# Reading a nanobody interface, side chain by side chain

Let's begin with an isoleucine. It sits on a helix of our target, a DUF3848 domain-containing protein from Eubacteriales, with tyrosines and an aspartate close by and a nanobody packed against it.

Here is the target: MTKNEILNHKVWQKMQAELDSFISEFKTKPPGELIESAYELIYKQDILQSFDFDVDGNYPLTDEQAKALLSMKNPLDYLYQEWLDYDDSVLDTLRQSNDFAIDKQIERLKTRAEKEREVR

And here is our starting nanobody: EVQLVESGGGLVQPGRSLTLSCAASGFDVYTRMTGWYRQAPGKQRELVAAIRGRSTVYADSVKGRFTISRDNAKNSIYLQMNSLRPEDTALYYCARATHSRNGEYDVVWGQGTQVTVSS

This is the structural model for those sequences.
Amino acid sequence: MTKNEILNHKVWQKMQAELDSFISEFKTKPPGELIESAYELIYKQDILQSFDFDVDGNYPLTDEQAKALLSMKNPLDYLYQEWLDYDDSVLDTLRQSNDFAIDKQIERLKTRAEKEREVR
Amino acid sequence: EVQLVESGGGLVQPGRSLTLSCAASGFDVYTRMTGWYRQAPGKQRELVAAIRGRSTVYADSVKGRFTISRDNAKNSIYLQMNSLRPEDTALYYCARATHSRNGEYDVVWGQGTQVTVSS
């Protein structure tokens, strides 16, 4: 496997594990509290599926994008929270929202690296 | 304008099946979370099942007995209810949920269709 293929697989495994944990928590919630939780579950599933990681031969992330997501404790929740800041009047934008959110993390990591060099 | 019209409710005996339909207009059922909620007398409205894109979610109380489905050409969702129990008696609502930039959920509800499971 190439480095890119390994990185993509790691992102998929990490995000799937995060989703599985959320599903376990969802099953314990009282029935009357479920609009927000159902929305979150549906959209986290759709966000993960939007990458098509499970399609044979598909590696949708560049090395830089995959590393940005792997740098986070909860990358799926990060993508979801970024979606919540987005006006969804044009919904075919889940892929666009993901791309924007990943770019924000890439820029954050570059700024952190620059500051670490300055302190040295 | 967003509208949701439910149909298919009725009186059925325990153990029987029923199919609910919800015709949607003003939005695409594939791209927005659309689902079924129910409210029994004296209880809070609760999730039954929801669908968006390729994803579904079910309340534990109906999992394995109820199936949500979608017909994109008719812009409609359906709820197949099998092995009905008296506890399934409720007013069933179709609903669409969206999210605004301010973090507010915008939910549009149908008028509801009554399902009564009784001998």

That isoleucine is the target's Ile42, and the binder's Met33, Arg52 and Val57 all meet it. The binder's CDR2 loop also reaches target Asp46 and Asp52, while CDR3 spans target Tyr39 and an acidic loop around Asp87.

Every structure and every change in binding here is computed, not measured. Substitutions are always in the binder, and each variant is built on the best design so far, which we'll call the baseline.

## Thr98 to Tyr and Arg101 to Tyr

The predicted effect of this pair is unfavorable for binding. In the baseline's CDR3, Thr98 grazes target Tyr39 and Asp88, and Arg101 rests on target Asp87. The variant has no reliable pose. Losing a positive charge beside an acidic loop could hurt, but we can't separate the substitutions.

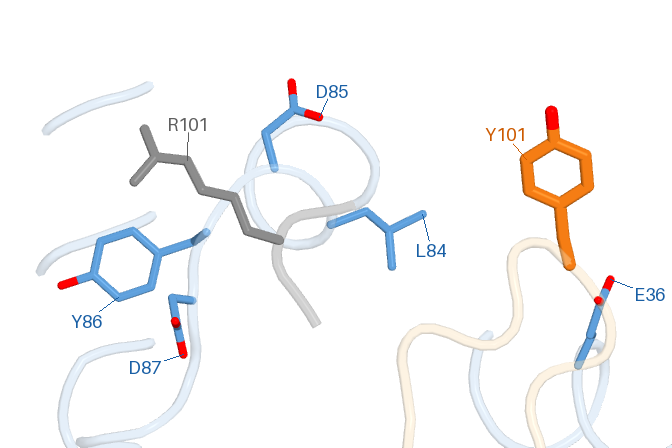
Arg101 to Tyr is laid onto the earlier pose near target Asp85 and Asp87, with the old side chain gray, the new one orange and target residues blue. Throughout, dashed lines are the polar contacts of just the one model drawn; the text follows the consensus of the predictions, so the two can differ.

## Thr31 to Tyr and His99 to Trp

These substitutions likely make a looser binder than the baseline, as modelled. Thr31, in CDR1, only brushes target Tyr43, whereas His99, in CDR3, lies against target Tyr39 and Leu84. Larger rings may not fit, though the variant's placement is too uncertain to tell.

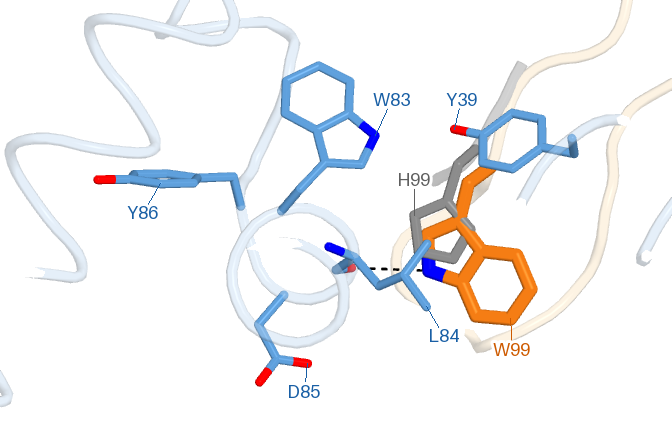
His99 to Trp is shown with target Tyr39, Trp83 and Leu84.

## Met33 to Thr and Arg52 to Asp

According to the prediction, this pair makes the binder worse at holding the target. Met33, in CDR1, covers target Ala38, Tyr39 and Ile42. Arg52, in CDR2, hydrogen-bonds to target Tyr43 and forms a salt bridge with Asp46. No dependable pose emerges, but threonine probably covers less surface, and aspartate would set acid against acid. The start remains our baseline.

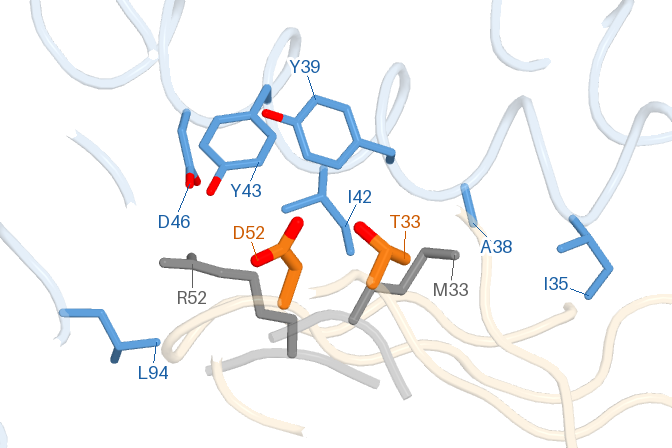
Met33 to Thr and Arg52 to Asp appear with target Tyr39, Ile42 and Asp46.

## Ala97 to Val

Here the computed effect is favorable for binding. At the base of CDR3, alanine just reaches target Tyr39; valine also brushes target Ile35 and Asp88. These touches are light, so my reading is that a slightly larger nonpolar group fills spare room. We carry Val97 forward.

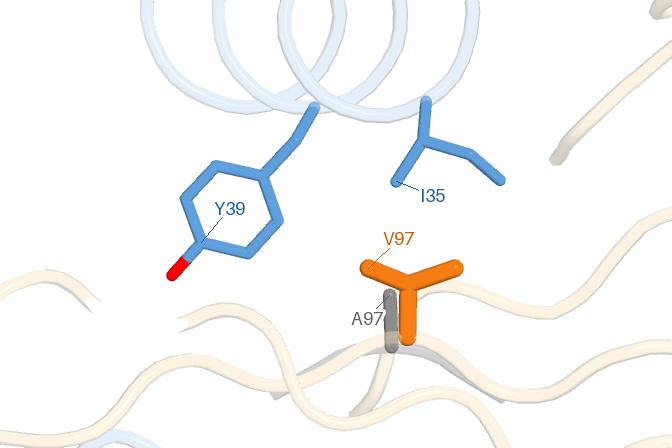
Ala97 to Val is drawn beside target Ile35 and Tyr39.

## Val107 to Ala

This substitution is expected to give a much looser binder than the new baseline. Val107, in CDR3, sits against target Ile35, and with alanine the binder can't be placed confidently. Trimming the side chain presumably gives up useful hydrophobic contact, and we keep valine.

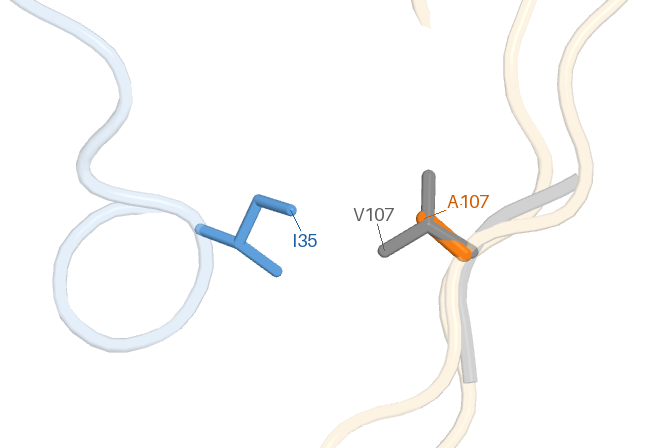
Val107 to Ala is shown next to target Ile35.

## His99 to Pro

The prediction has this variant holding the target far less well. In the baseline, His99 lays its ring on target Tyr39 and Leu84 and hydrogen-bonds to target Asp88, backbone to backbone. Proline lacks both an aromatic ring and a backbone NH, and it restricts the loop's shape. Any of these could matter; we have no trustworthy pose to decide.

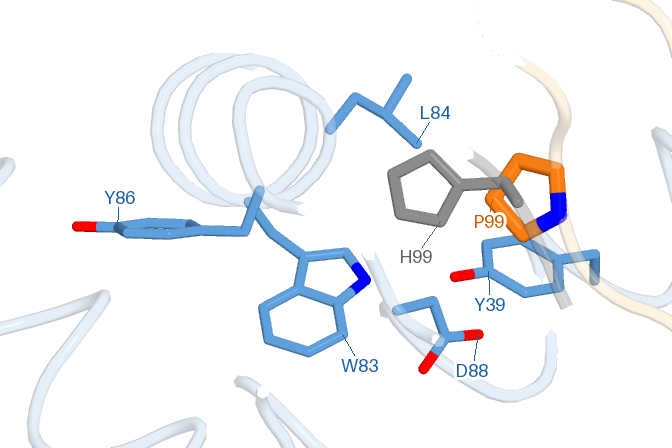
His99 to Pro is overlaid on the earlier pose with target Tyr39, Leu84 and Asp88.

## Arg32 to Gln

The predicted effect is strongly favorable for binding. Arg32, in CDR1, leans on target Asp88 and hydrogen-bonds to its backbone, while glutamine only skims target Tyr43, Asp88 and Ser89. But notice what happens elsewhere: binder Arg52 gains packing against target Asp46, and binder Arg101 against target Asp85. Perhaps the shorter, neutral side chain lets the other loops settle. Gln32 joins the baseline.

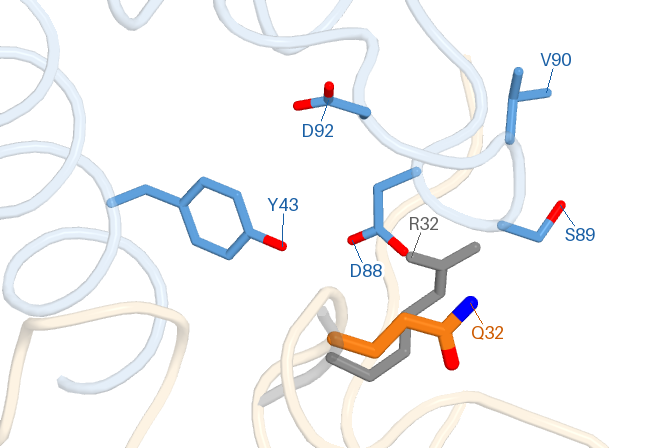
Arg32 to Gln appears with target Tyr43, Asp88 and Ser89.

## Asp28 to Lys

As modelled, this charge reversal likely loosens binding relative to the baseline. Neither residue at this CDR1 position keeps a steady contact with the target. Binder Arg52 loses its packing on target Asp46, but the contacts don't really explain the result. Asp28 stays.

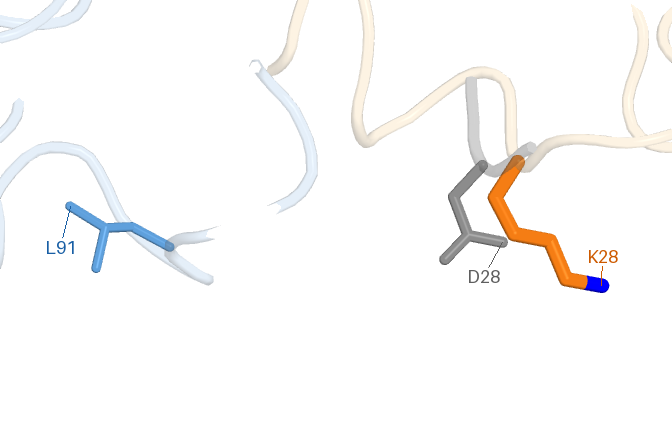
Asp28 to Lys is drawn with target Leu91.

## Gly53 to Arg and Val57 to Gly

According to the prediction, these CDR2 substitutions make the binder better at holding the target. Position 53 only grazes target Asp46, before and after. Val57 packs against target Phe26, Leu41 and Ile42, whereas glycine hardly reaches the latter two.

Meanwhile, binder Leu47 gains packing on target Phe26 and Ala38, and binder Ser55 on target Ile42, although binder Arg52 loses its packing on target Asp46. Removing valine may let neighbors move in, or added positive charge may suit this acidic surface. We can credit only the pair, and both go forward.

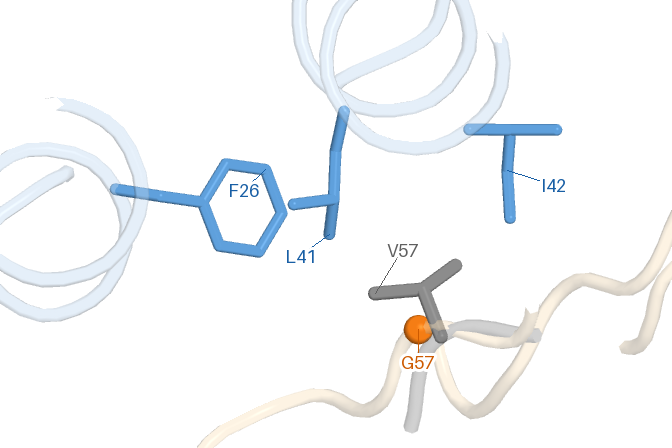
Val57 to Gly is shown with target Phe26, Leu41 and Ile42.

## Val107 to Trp

The computed effect is strongly unfavorable for binding. Tryptophan still meets target Ile35, but the binder's framework residues Tyr37 and Arg45 lose their hydrogen bonds to the backbone of target Glu33. New contacts with target Pro31 and Leu84 apparently don't compensate. The bulky ring may shift the framework, and since alanine also fares badly, this position seems to need a medium size.

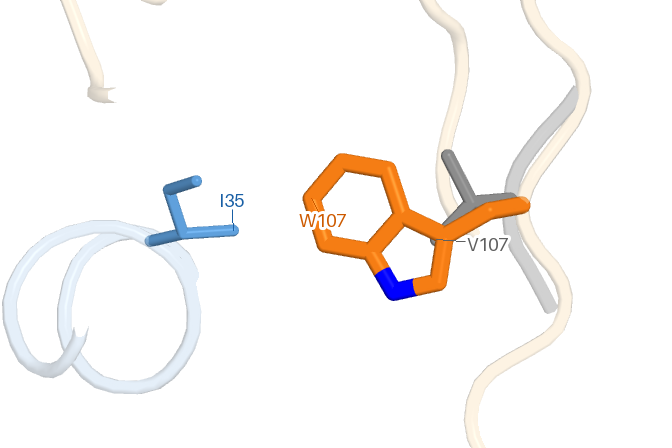
Val107 to Trp is drawn beside target Ile35.

## Ile51 to Gln and Ser55 to Asp

This pair is predicted to make a far looser binder than the baseline. In CDR2, Ile51 scarcely meets target Ile42, but Ser55 nestles against target Ile42 and Gln45 and hydrogen-bonds to Asp46 and Gln49. The variant finds no convincing pose. I suspect repulsion between the new aspartate and target Asp46, though the glutamine may contribute.

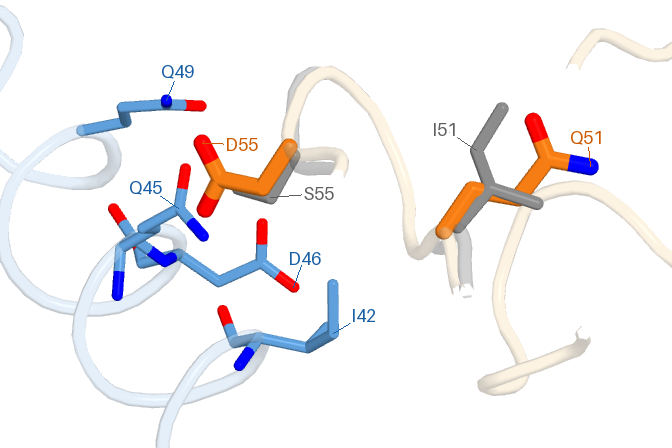
Ile51 to Gln and Ser55 to Asp are laid onto the earlier pose with target Ile42, Asp46 and Gln49.

## Arg52 to Ile and Tyr105 to Lys

By the prediction, this variant is much worse at holding the target. Isoleucine cannot reproduce Arg52's bonds to target Tyr43 and Asp46. In CDR3, Tyr105 spreads across target Ile35, Glu36 and Tyr39, where a flexible lysine is probably a poor stand-in for a flat ring. With the new pose unresolved, either loss could be responsible.

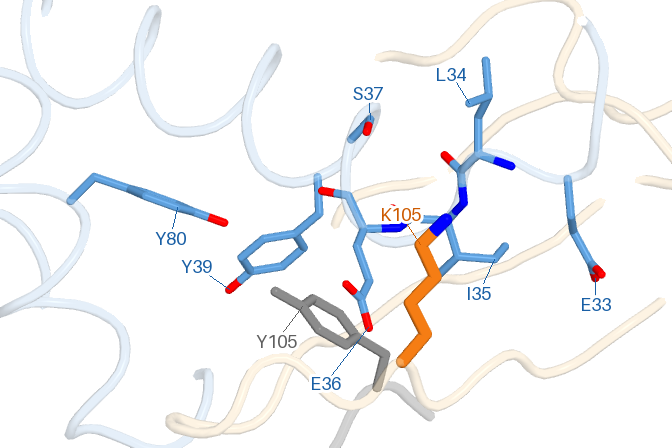
Tyr105 to Lys is overlaid on the earlier pose with target Ile35, Glu36 and Tyr39.

## Arg53 to Trp and Arg101 to Tyr

The modelled effect is strongly unfavorable for binding. Arg53 merely brushes target Asp46, but Arg101 now lies along target Asp85, Tyr86 and Asp87, with a salt bridge and a backbone hydrogen bond to Asp87. Tyrosine cannot supply that charge. Again, though, it arrives with another substitution and without a reliable pose.

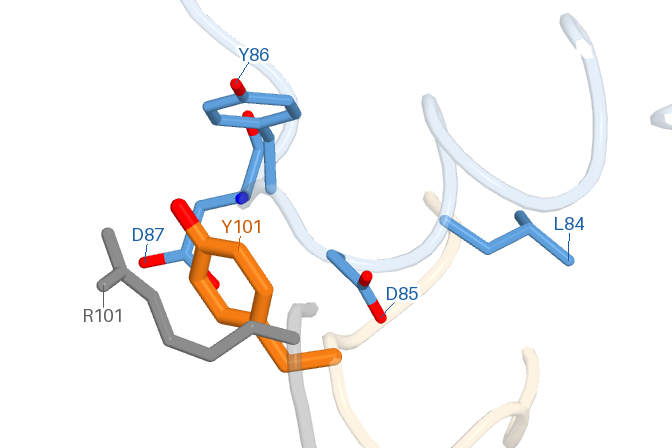
Arg101 to Tyr is placed on the earlier pose beside target Asp85, Tyr86 and Asp87.

## Ala50 to Trp

Relative to the baseline, we expect a much looser binder from this substitution. Ala50, in CDR2, puts its methyl group directly against target Ile42. The variant can't be positioned with confidence; presumably, where a methyl already touches, tryptophan has no room.

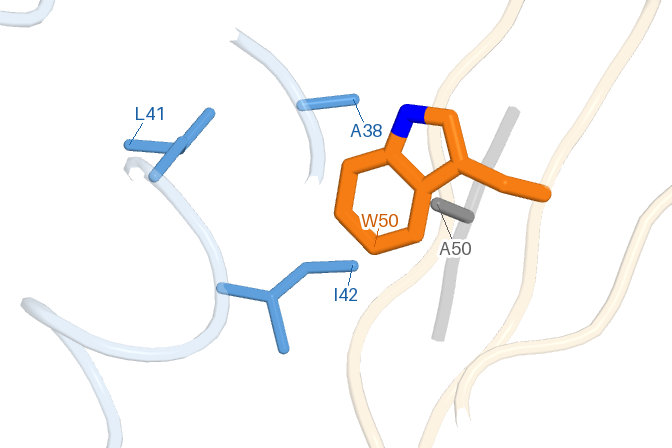
Ala50 to Trp appears with target Ala38, Leu41 and Ile42.

## Met33 to Phe

According to the prediction, this substitution makes the binder no better or worse at holding the target. Phenylalanine covers target Ala38, Tyr39 and Ile42 just as methionine does, and binder Val97 gains packing on target Ile35. This patch seems to accept either hydrophobic shape. With no clear gain, we keep Met33.

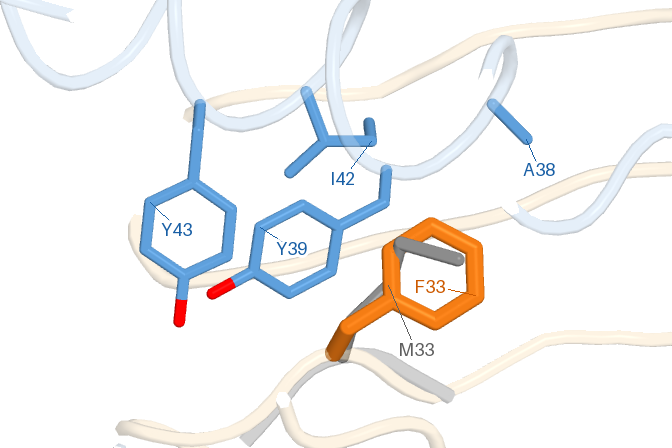
Met33 to Phe is shown with target Ala38, Tyr39 and Ile42.

## Ser100 to Ile and Arg101 to Asn

The predicted effect of this CDR3 pair is unfavorable for binding. Ser100 lightly touches target Leu84, Tyr86 and Asp87, while isoleucine makes no lasting contact. Asparagine gives up Arg101's bonds to target Asp87 and only skims Tyr86. That suggests reach and charge matter here, although the isoleucine may share the blame.

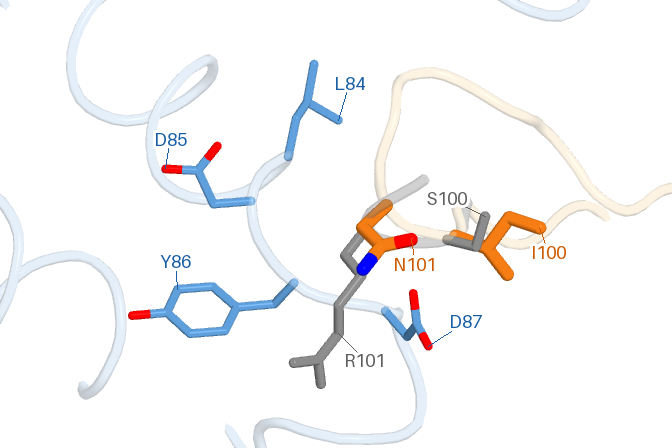
Ser100 to Ile and Arg101 to Asn are drawn with target Leu84 through Asp87.

## Arg52 to Lys

In the model, this substitution likely makes a looser binder than the baseline. Lysine keeps the packing on target Ile42 and Tyr43 and the salt bridge to Asp46, which binder Arg53 now also pairs with. But the hydrogen bond to target Tyr43 disappears, as do the contacts of binder Tyr37 and Arg45 with target Glu33. Charge alone seems insufficient; arginine's broad, hydrogen-bonding tip probably matters too.

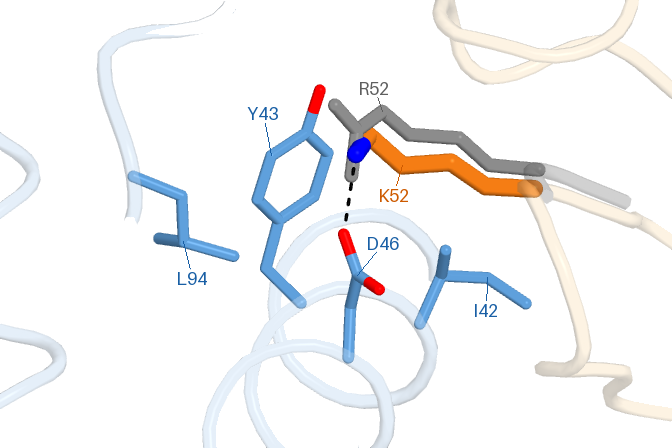
Arg52 to Lys appears with target Ile42, Tyr43 and Asp46.

## Arg52 to Phe and Ser55 to Arg

The prediction leaves this variant far worse at holding the target. Both original residues bond to target Asp46. Phenylalanine cannot form a salt bridge, and arginine may be too large for serine's snug position, though there is no dependable pose to confirm either idea. The baseline stands.

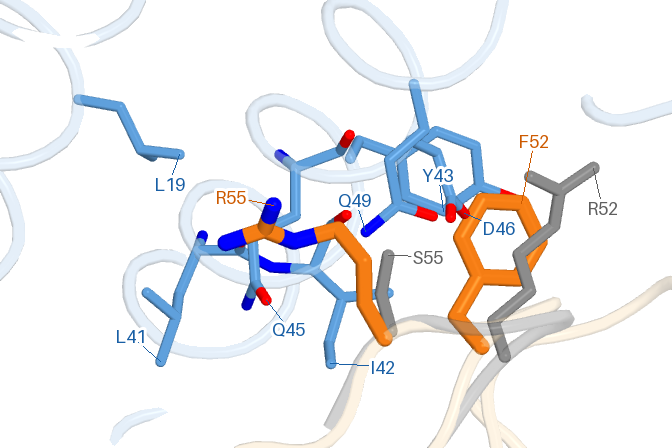
Arg52 to Phe and Ser55 to Arg are laid onto the earlier pose with target Tyr43, Asp46 and Gln49.

## What this target wants

Our best design combines Arg32 to Gln, Gly53 to Arg, Val57 to Gly and Ala97 to Val. It has a confidently modelled interface and is predicted to bind far better than the start.

Here is its sequence: EVQLVESGGGLVQPGRSLTLSCAASGFDVYTQMTGWYRQAPGKQRELVAAIRRRSTGYADSVKGRFTISRDNAKNSIYLQMNSLRPEDTALYYCARVTHSRNGEYDVVWGQGTQVTVSS

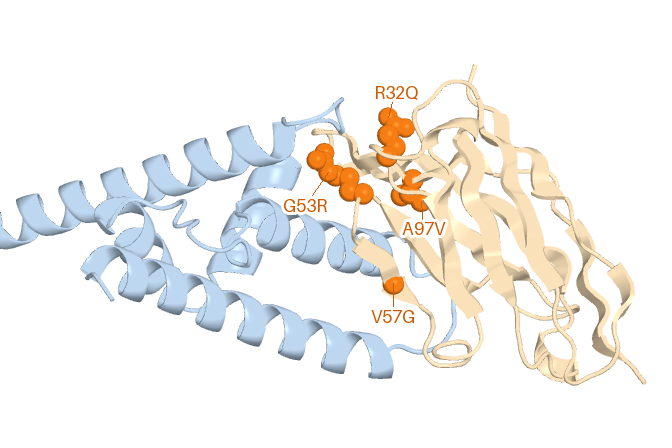
The whole complex shows the target in pale blue and the binder in pale orange, with side chains that differ from the start as orange spheres.

So what do the predictions favor? On the target's helical face, they favor nonpolar side chains of fitting size. Target Ile42 takes a small Ala50 from the binder, alongside methionine or phenylalanine at 33. Target Ile35 takes the binder's Val107, with Val97 nearby and the rings of Tyr37, Tyr105 and Trp109 around it.

At the target's acids, they favor well-placed partners: binder Arg52 and Ser55 for target Asp46, binder Arg101 for target Asp87, and binder His99 along the backbone of target Asp88. The evidence for Ser55, Arg101 and Tyr105 comes only from paired substitutions, as does the preference for Arg53 with Gly57.

In the binder, the predictions argue against tryptophan at 50 or 107, alanine at 107, proline at 99 and probably acids at 52 or 55. And they discourage adding positive charge simply because the target is acidic: glutamine outperforms arginine at binder position 32, and aspartate outperforms lysine at 28.